The target is a bacterial 6-phosphogluconolactonase.

Target sequence: MNLKQIKWELFESQVSLDNAAAERVSVMAEASIKARGQFHLVLAGGSTPKNVYTLLKDISSDWHKWQIYFGDERCLDQNHQDRNSTMAFEVWLNHVDIPVQNIHVIPAELGPVEGAILYNKTLSQLGDFDLVLLGLGEDAHTASLFPGHSWNNNLDALAVFDAPKPPSLRISMSPKRLSRAKSVLFLVSGKEKQAAINQWKAGEPIPASTVTCENGVDVFCFDVT

Starting binder, a 63-residue minibinder: MLEELEKKAKKAFKELIKAFEDYLEALKNAKNKEEIKKAFRDFVQAFVEFIVALYEFEEELKK

Co-folded model of the target and the binder:
Amino acid sequence: MNLKQIKWELFESQVSLDNAAAERVSVMAEASIKARGQFHLVLAGGSTPKNVYTLLKDISSDWHKWQIYFGDERCLDQNHQDRNSTMAFEVWLNHVDIPVQNIHVIPAELGPVEGAILYNKTLSQLGDFDLVLLGLGEDAHTASLFPGHSWNNNLDALAVFDAPKPPSLRISMSPKRLSRAKSVLFLVSGKEKQAAINQWKAGEPIPASTVTCENGVDVFCFDVT
Amino acid sequence: MLEELEKKAKKAFKELIKAFEDYLEALKNAKNKEEIKKAFRDFVQAFVEFIVALYEFEEELKK
Repeated sequence: MNLKQIKWELFESQVSLDNAAAERVSVMAEASIKARGQFHLVLAGGSTPKNVYTLLKDISSDWHKWQIYFGDERCLDQNHQDRNSTMAFEVWLNHVDIPVQNIHVIPAELGPVEGAILYNKTLSQLGDFDLVLLGLGEDAHTASLFPGHSWNNNLDALAVFDAPKPPSLRISMSPKRLSRAKSVLFLVSGKEKQAAINQWKAGEPIPASTVTCENGVDVFCFDVT
Repeated sequence: MLEELEKKAKKAFKELIKAFEDYLEALKNAKNKEEIKKAFRDFVQAFVEFIVALYEFEEELKK
């Protein structure tokens, strides 16, 4: 049917963006739990998502109904400080009552190939996510999908060997899998992201432009236009 | 269906062989390192796809 356009929303401060994103997560969790008995949320790494998770620590929710996934992960040892999962546990997931079996950590410590195979098995058993959180890098990457790379249309999760920033080994959900969601929300903050935003608005083929959602994609922006 | 999953696995295997041949061709004849990296990425994803298809087939057999 008709694809919805990208909805850009500009915020006056980092704090207002972070609060709005946390509110969006909380509202969608309540609605999803009421409608379908569960809330399926995909997490991103980065400083803005970290701020949002820190705020989520303090909300009231039926945590036993939350299901947590990750859009990408660095292929580092379990609990390594630079893993996205480690950050999410430290600031949020260790402090709320989401059952451990509802938190689907990417087995990235096994390396990109074995980890991607196992994560594909986890993801293939699932329907659409309720909300996918994503960022936008200075180089216009999203998750661990990099401009100029290609992806396999038949996979939910991809092995990444040549990320241009350390660590080079990662696992990423594919654009098609990230797009299997009711809502997608990008969190984009800082003047260093402006070049990537300009590429996106100009219609250049960056990974972010390949992530779609039937109800449209929302982009929360601070310190970019 | 078991028969559909077997067909999917066989197709994934044929695509893996093609991706491997493309990688060998890139190693011999590519104009730059980026072409080789792309062929390698395609080969690796084809391998992952094949293994995933085999696991799906194996799981259906257990039913």

All structures and effects on binding described here are inferred by computation, not observed in experiments.

The first mutant carries Y55F in the binder's second helix, where Y55 rests against target I117. Predicted binding is essentially unchanged, so the starting design remains the incumbent, the best design so far and the basis for the next mutant. F55 makes the same contact, which suggests that the tyrosine hydroxyl adds little.

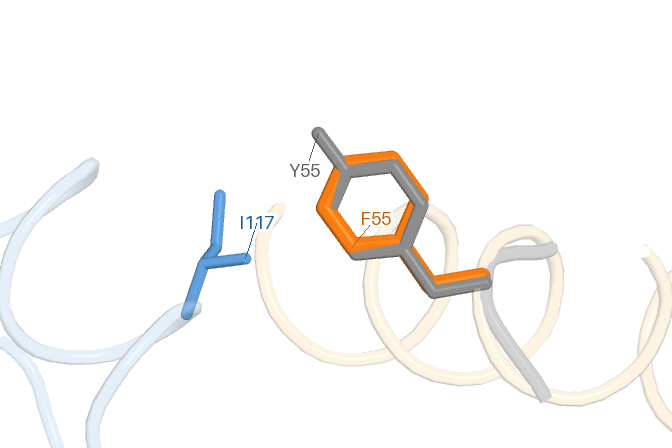
Y55F beside target I117, with the old side chain in gray, the new one in orange and target residues in blue. Dashes in these pictures mark polar contacts in a single prediction; the text follows the consensus of the predictions, so the two can differ.

The next mutant combines E15L and V44H. Binder E15, in the first helix, has no steady contact with the target, while V44, in the second, lies against target F161. The pair is disfavored by the calculation and dropped. L15 stays clear of the target and H44 still meets F161, but binder Q45 loses target N152 as V48 picks up target V113. A larger, more polar histidine may sit poorly against the phenyl ring, though E15L could also contribute.

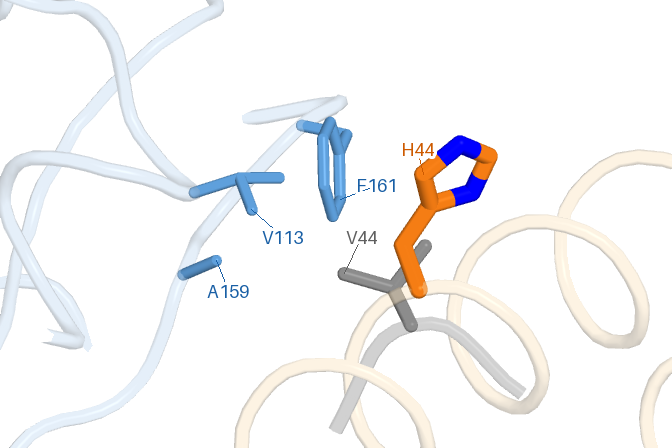
V44H with target V113, A159 and F161.

Q45K replaces a binder glutamine that packs against target N152 and L158 and hydrogen-bonds to the backbone of A159. It is predicted to impair binding severely and is discarded. The mutant cannot be placed on the target with confidence. Lysine probably fails to reproduce the amide's hydrogen bonding and brings a charge into a partly nonpolar site.

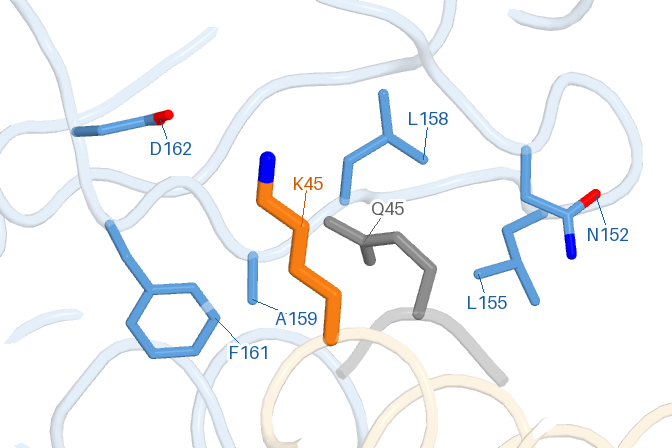
Q45K with target N152, L158, A159 and neighboring residues.

A30G alters a binder loop residue that makes no lasting contact with the target. The calculation is indifferent, and A30 stays. Glycine makes no contact either, and the loop apparently tolerates the extra flexibility.

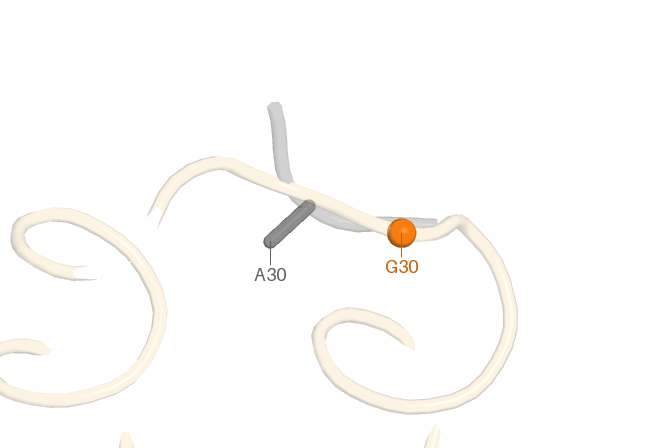
A30G, with no target residue near enough to be drawn.

V48I enlarges a second-helix residue nestled against target A116, I117 and L155. Predicted binding is about level with the incumbent, which is kept. I48 holds on to I117 and L155 but exchanges A116 for V113, and binder V52 loses its contact with I117. The added carbon seems to redistribute the hydrophobic packing without improving it.

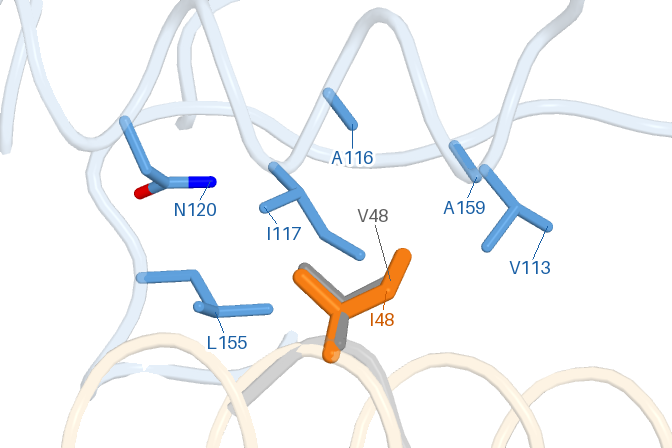
V48I among target V113, A116, I117 and L155.

E49D and E59P come together. Binder E49 hydrogen-bonds to target N152 and N154 and packs against N154 and L155, while E59, near the end of the second helix, only grazes target K121. This mutant is predicted to impair binding and is set aside. D49 retains only the L155 contact, and P59 has no steady partner. Aspartate is probably too short to reach the asparagines, but proline may also disturb the helix, and the two effects cannot be separated.

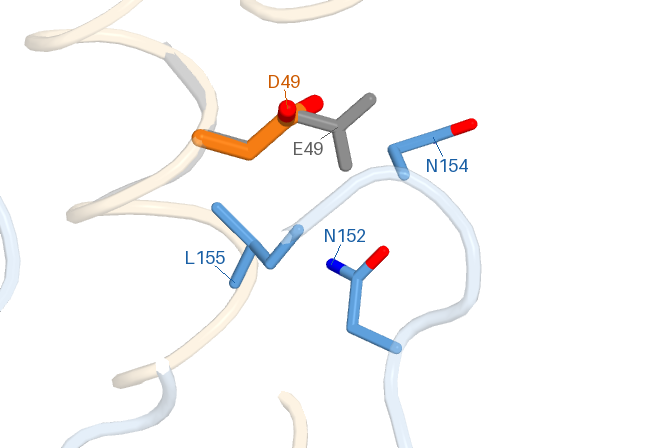
E49D with target N152, N154 and L155.

Another mutant pairs Y55I with E56D. Binder Y55 leans on target I117, and E56 brushes target S124. The combination is favored by the calculation and becomes the incumbent, so both substitutions carry forward. I55 now only skims I117, and D56 lightly touches target K121. An acid near that lysine could be helpful, but such faint contacts do not explain the gain, and neither substitution can be credited alone.

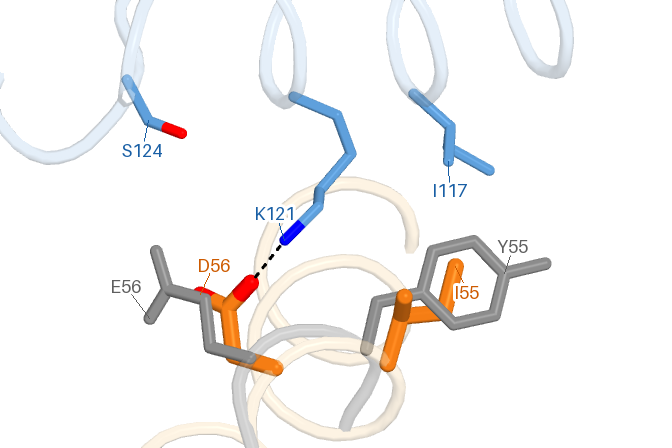
Y55I and E56D with target I117, K121 and S124.

K37Y and V52A both fall in the second helix. Binder K37 makes a glancing contact with target D162, and V52 packs against target I117 and N120. The calculation strongly disfavors the pair, and the incumbent stands. Y37 remains at the margin of D162, while A52 has no steady contact, although binder D42 gains a hydrogen bond to target S150. Lost packing at position 52 is the likeliest cause, but removing a positive charge near D162 may matter too.

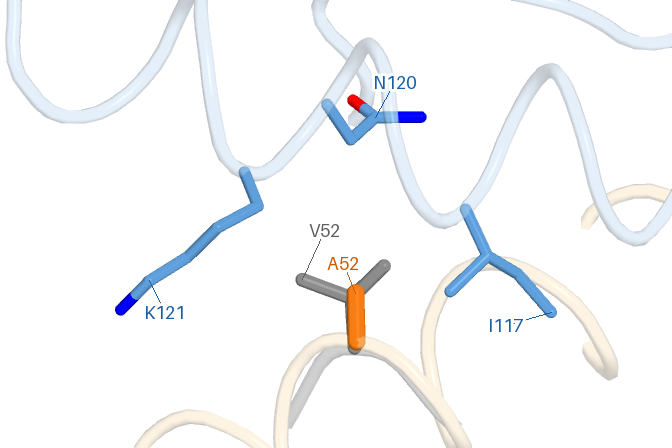
V52A with target I117, N120 and K121.

E15M is combined with R41K. In the incumbent, binder E15 just reaches target N154, while R41 lies against target H149 and forms a salt bridge with D162. A large loss of binding is predicted, and neither substitution is kept. M15 has no stable contact. K41 preserves the salt bridge and packs against D162, but no longer meets H149. Charge alone may be insufficient here, with arginine's broad, flat guanidinium group also supplying packing, although E15M clouds that inference.

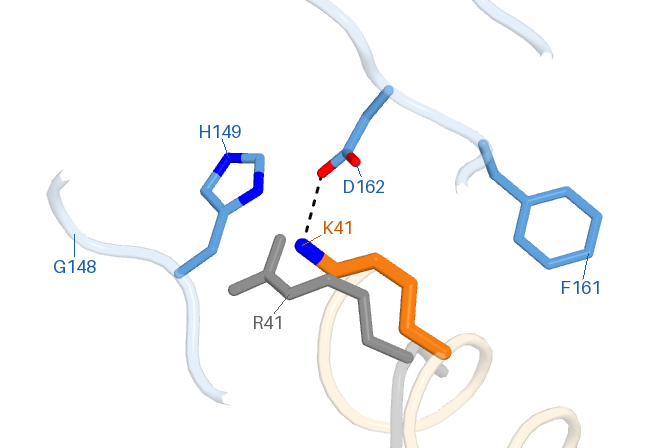
R41K with target H149, F161 and D162.

V48F and V52L enlarge binder valines one helical turn apart. V48 contacts target A116, I117 and L155, and V52 contacts target I117 and N120. The mutant is heavily disfavored by the calculation and goes no further. It has no reliable bound arrangement. Both replacements are hydrophobic, so the likely problem is size or shape, with one or both holding the helix away from the target.

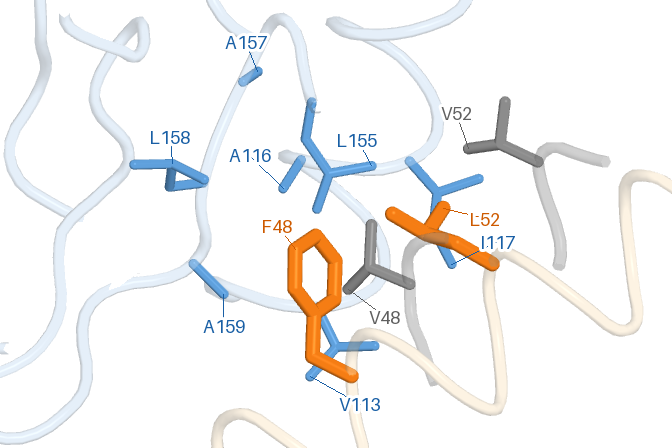
V48F and V52L with target V113, A116, I117 and L155.

Q45N shortens the binder glutamine that touches target N152 and L158 and hydrogen-bonds to the A159 backbone. It is predicted to improve binding, and the new incumbent carries it along with Y55I and E56D. N45 keeps the backbone hydrogen bond and the L158 contact, gives up N152, and now packs against target L155 and A159. The shorter amide probably makes the same bond with a snugger fit and less flexibility to lose. Together with Q45K, this points to a site suited to a compact, neutral, polar side chain.

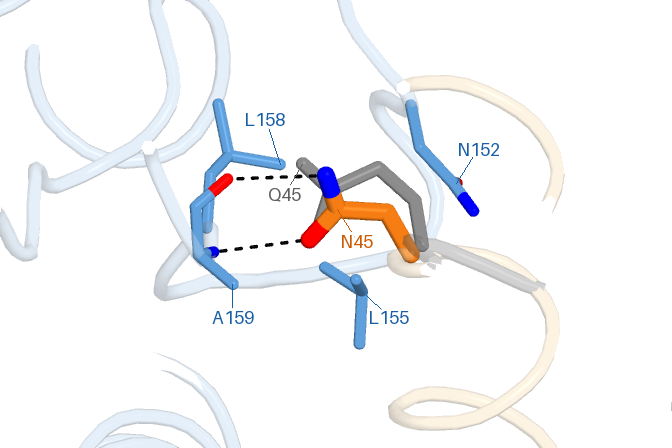
Q45N with target N152, L155, L158 and A159.

R41F replaces the binder arginine, which now packs against target F161 as well as H149 while forming its salt bridge with D162. Predicted binding falls sharply, so R41 is retained. F41 makes no steady contact despite the aromatic target residues nearby. With the lysine result, this suggests that the position needs both the charge and the shape of arginine.

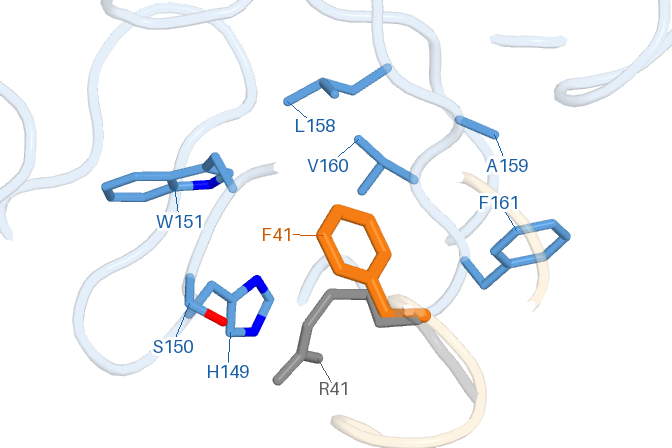
R41F with target H149, F161 and surrounding residues.

V48F is next paired with E49D. Binder V48 sits among target V113, A116, I117 and L155, while E49 hydrogen-bonds to target N152 and N154 and packs against N154 and L155. The calculation disfavors this mutant by a wide margin, leaving the incumbent in place. No trustworthy model of the complex emerges. Crowding at position 48 and lost reach at 49 are both plausible, though neither substitution has been tested alone.

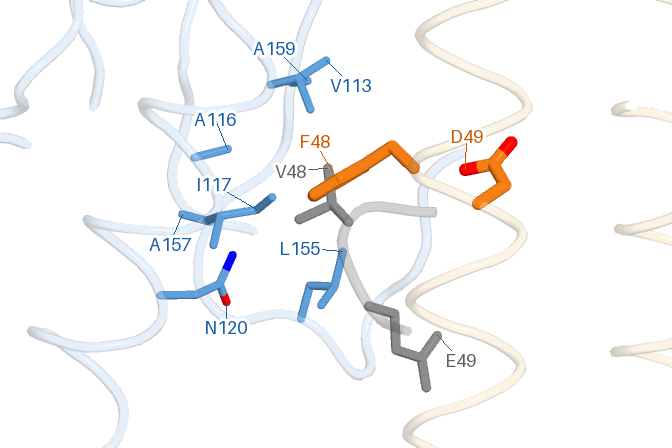
V48F and E49D with target A116, I117, L155 and nearby residues.

I55Q puts a polar side chain in place of binder I55, which in the current incumbent packs against target K121. The calculation finds little difference, and I55 stays. Q55 only brushes target I117 and K121, while binder R41 adds packing against target D162. Position 55 appears to be a tolerant edge of the interface, where close hydrophobic contact is dispensable.

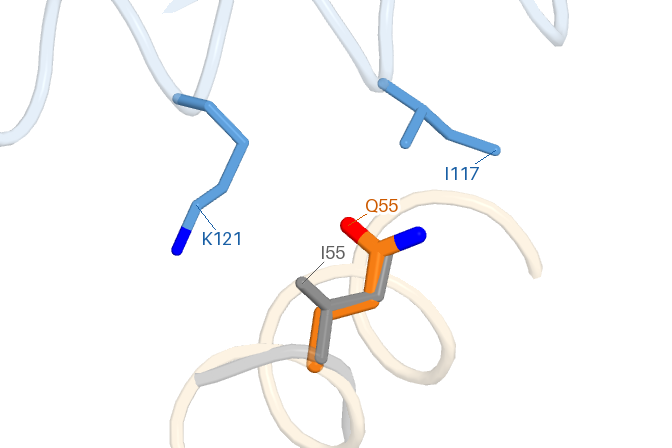
I55Q with target I117 and K121.

V48Y and E49V replace the binder valine that fits among target V113, A116, I117 and L155 and the glutamate that hydrogen-bonds to target N152 and N154. Together they are predicted to impair binding greatly, and both are dropped. The mutant's position on the target is uncertain. Tyrosine probably overfills the space at 48, and valine at 49 cannot make side-chain hydrogen bonds, so either could be responsible.

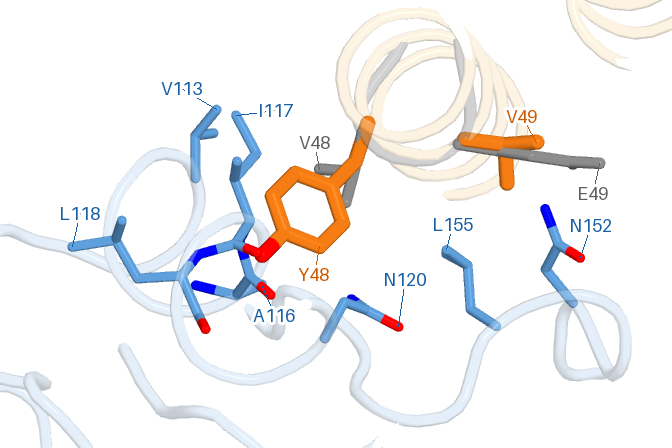
V48Y and E49V, laid onto the earlier design's pose, with target V113, A116, I117, N152 and L155.

The best design overall carries Q45N, Y55I and E56D. It is strongly favored over the starting binder by the calculation, and its interface is modelled with confidence.

Final binder sequence: MLEELEKKAKKAFKELIKAFEDYLEALKNAKNKEEIKKAFRDFVNAFVEFIVALIDFEEELKK

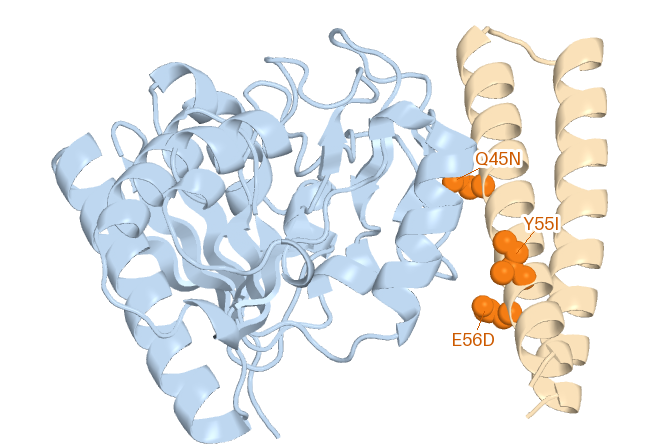
The whole final complex, with the target in pale blue, the binder in pale orange and the side chains that differ from the start as orange spheres.

Against this target, the predictions favor an interface carried by the binder's second helix, with compact hydrophobic side chains flanked by well-matched polar ones. Valine at 48 fits the target patch formed by V113, A116, I117 and L155, and isoleucine does about as well. V52 covers target I117 and N120, and V44 is preferred to histidine beside target F161, though both preferences rest on double mutants. Binder F40, F47 and I51 pack against target F161, V113 and I117 respectively, but were never varied.

Among the polar positions, the calculation favors arginine at 41 for target H149, F161 and D162, and asparagine at 45 for the A159 backbone. Glutamate at 49 appears to have the reach needed for target N152 and N154. In the final model, binder D56 and E59 form salt bridges with target K121, although their individual value is untested. Positions 30 and 55 look permissive.

The predictions argue most directly against lysine at 45 and phenylalanine at 41. From double mutants, they also warn against lysine at 41, aromatic rings at 48, shorter or nonpolar residues at 49, and either shrinking or enlarging V52.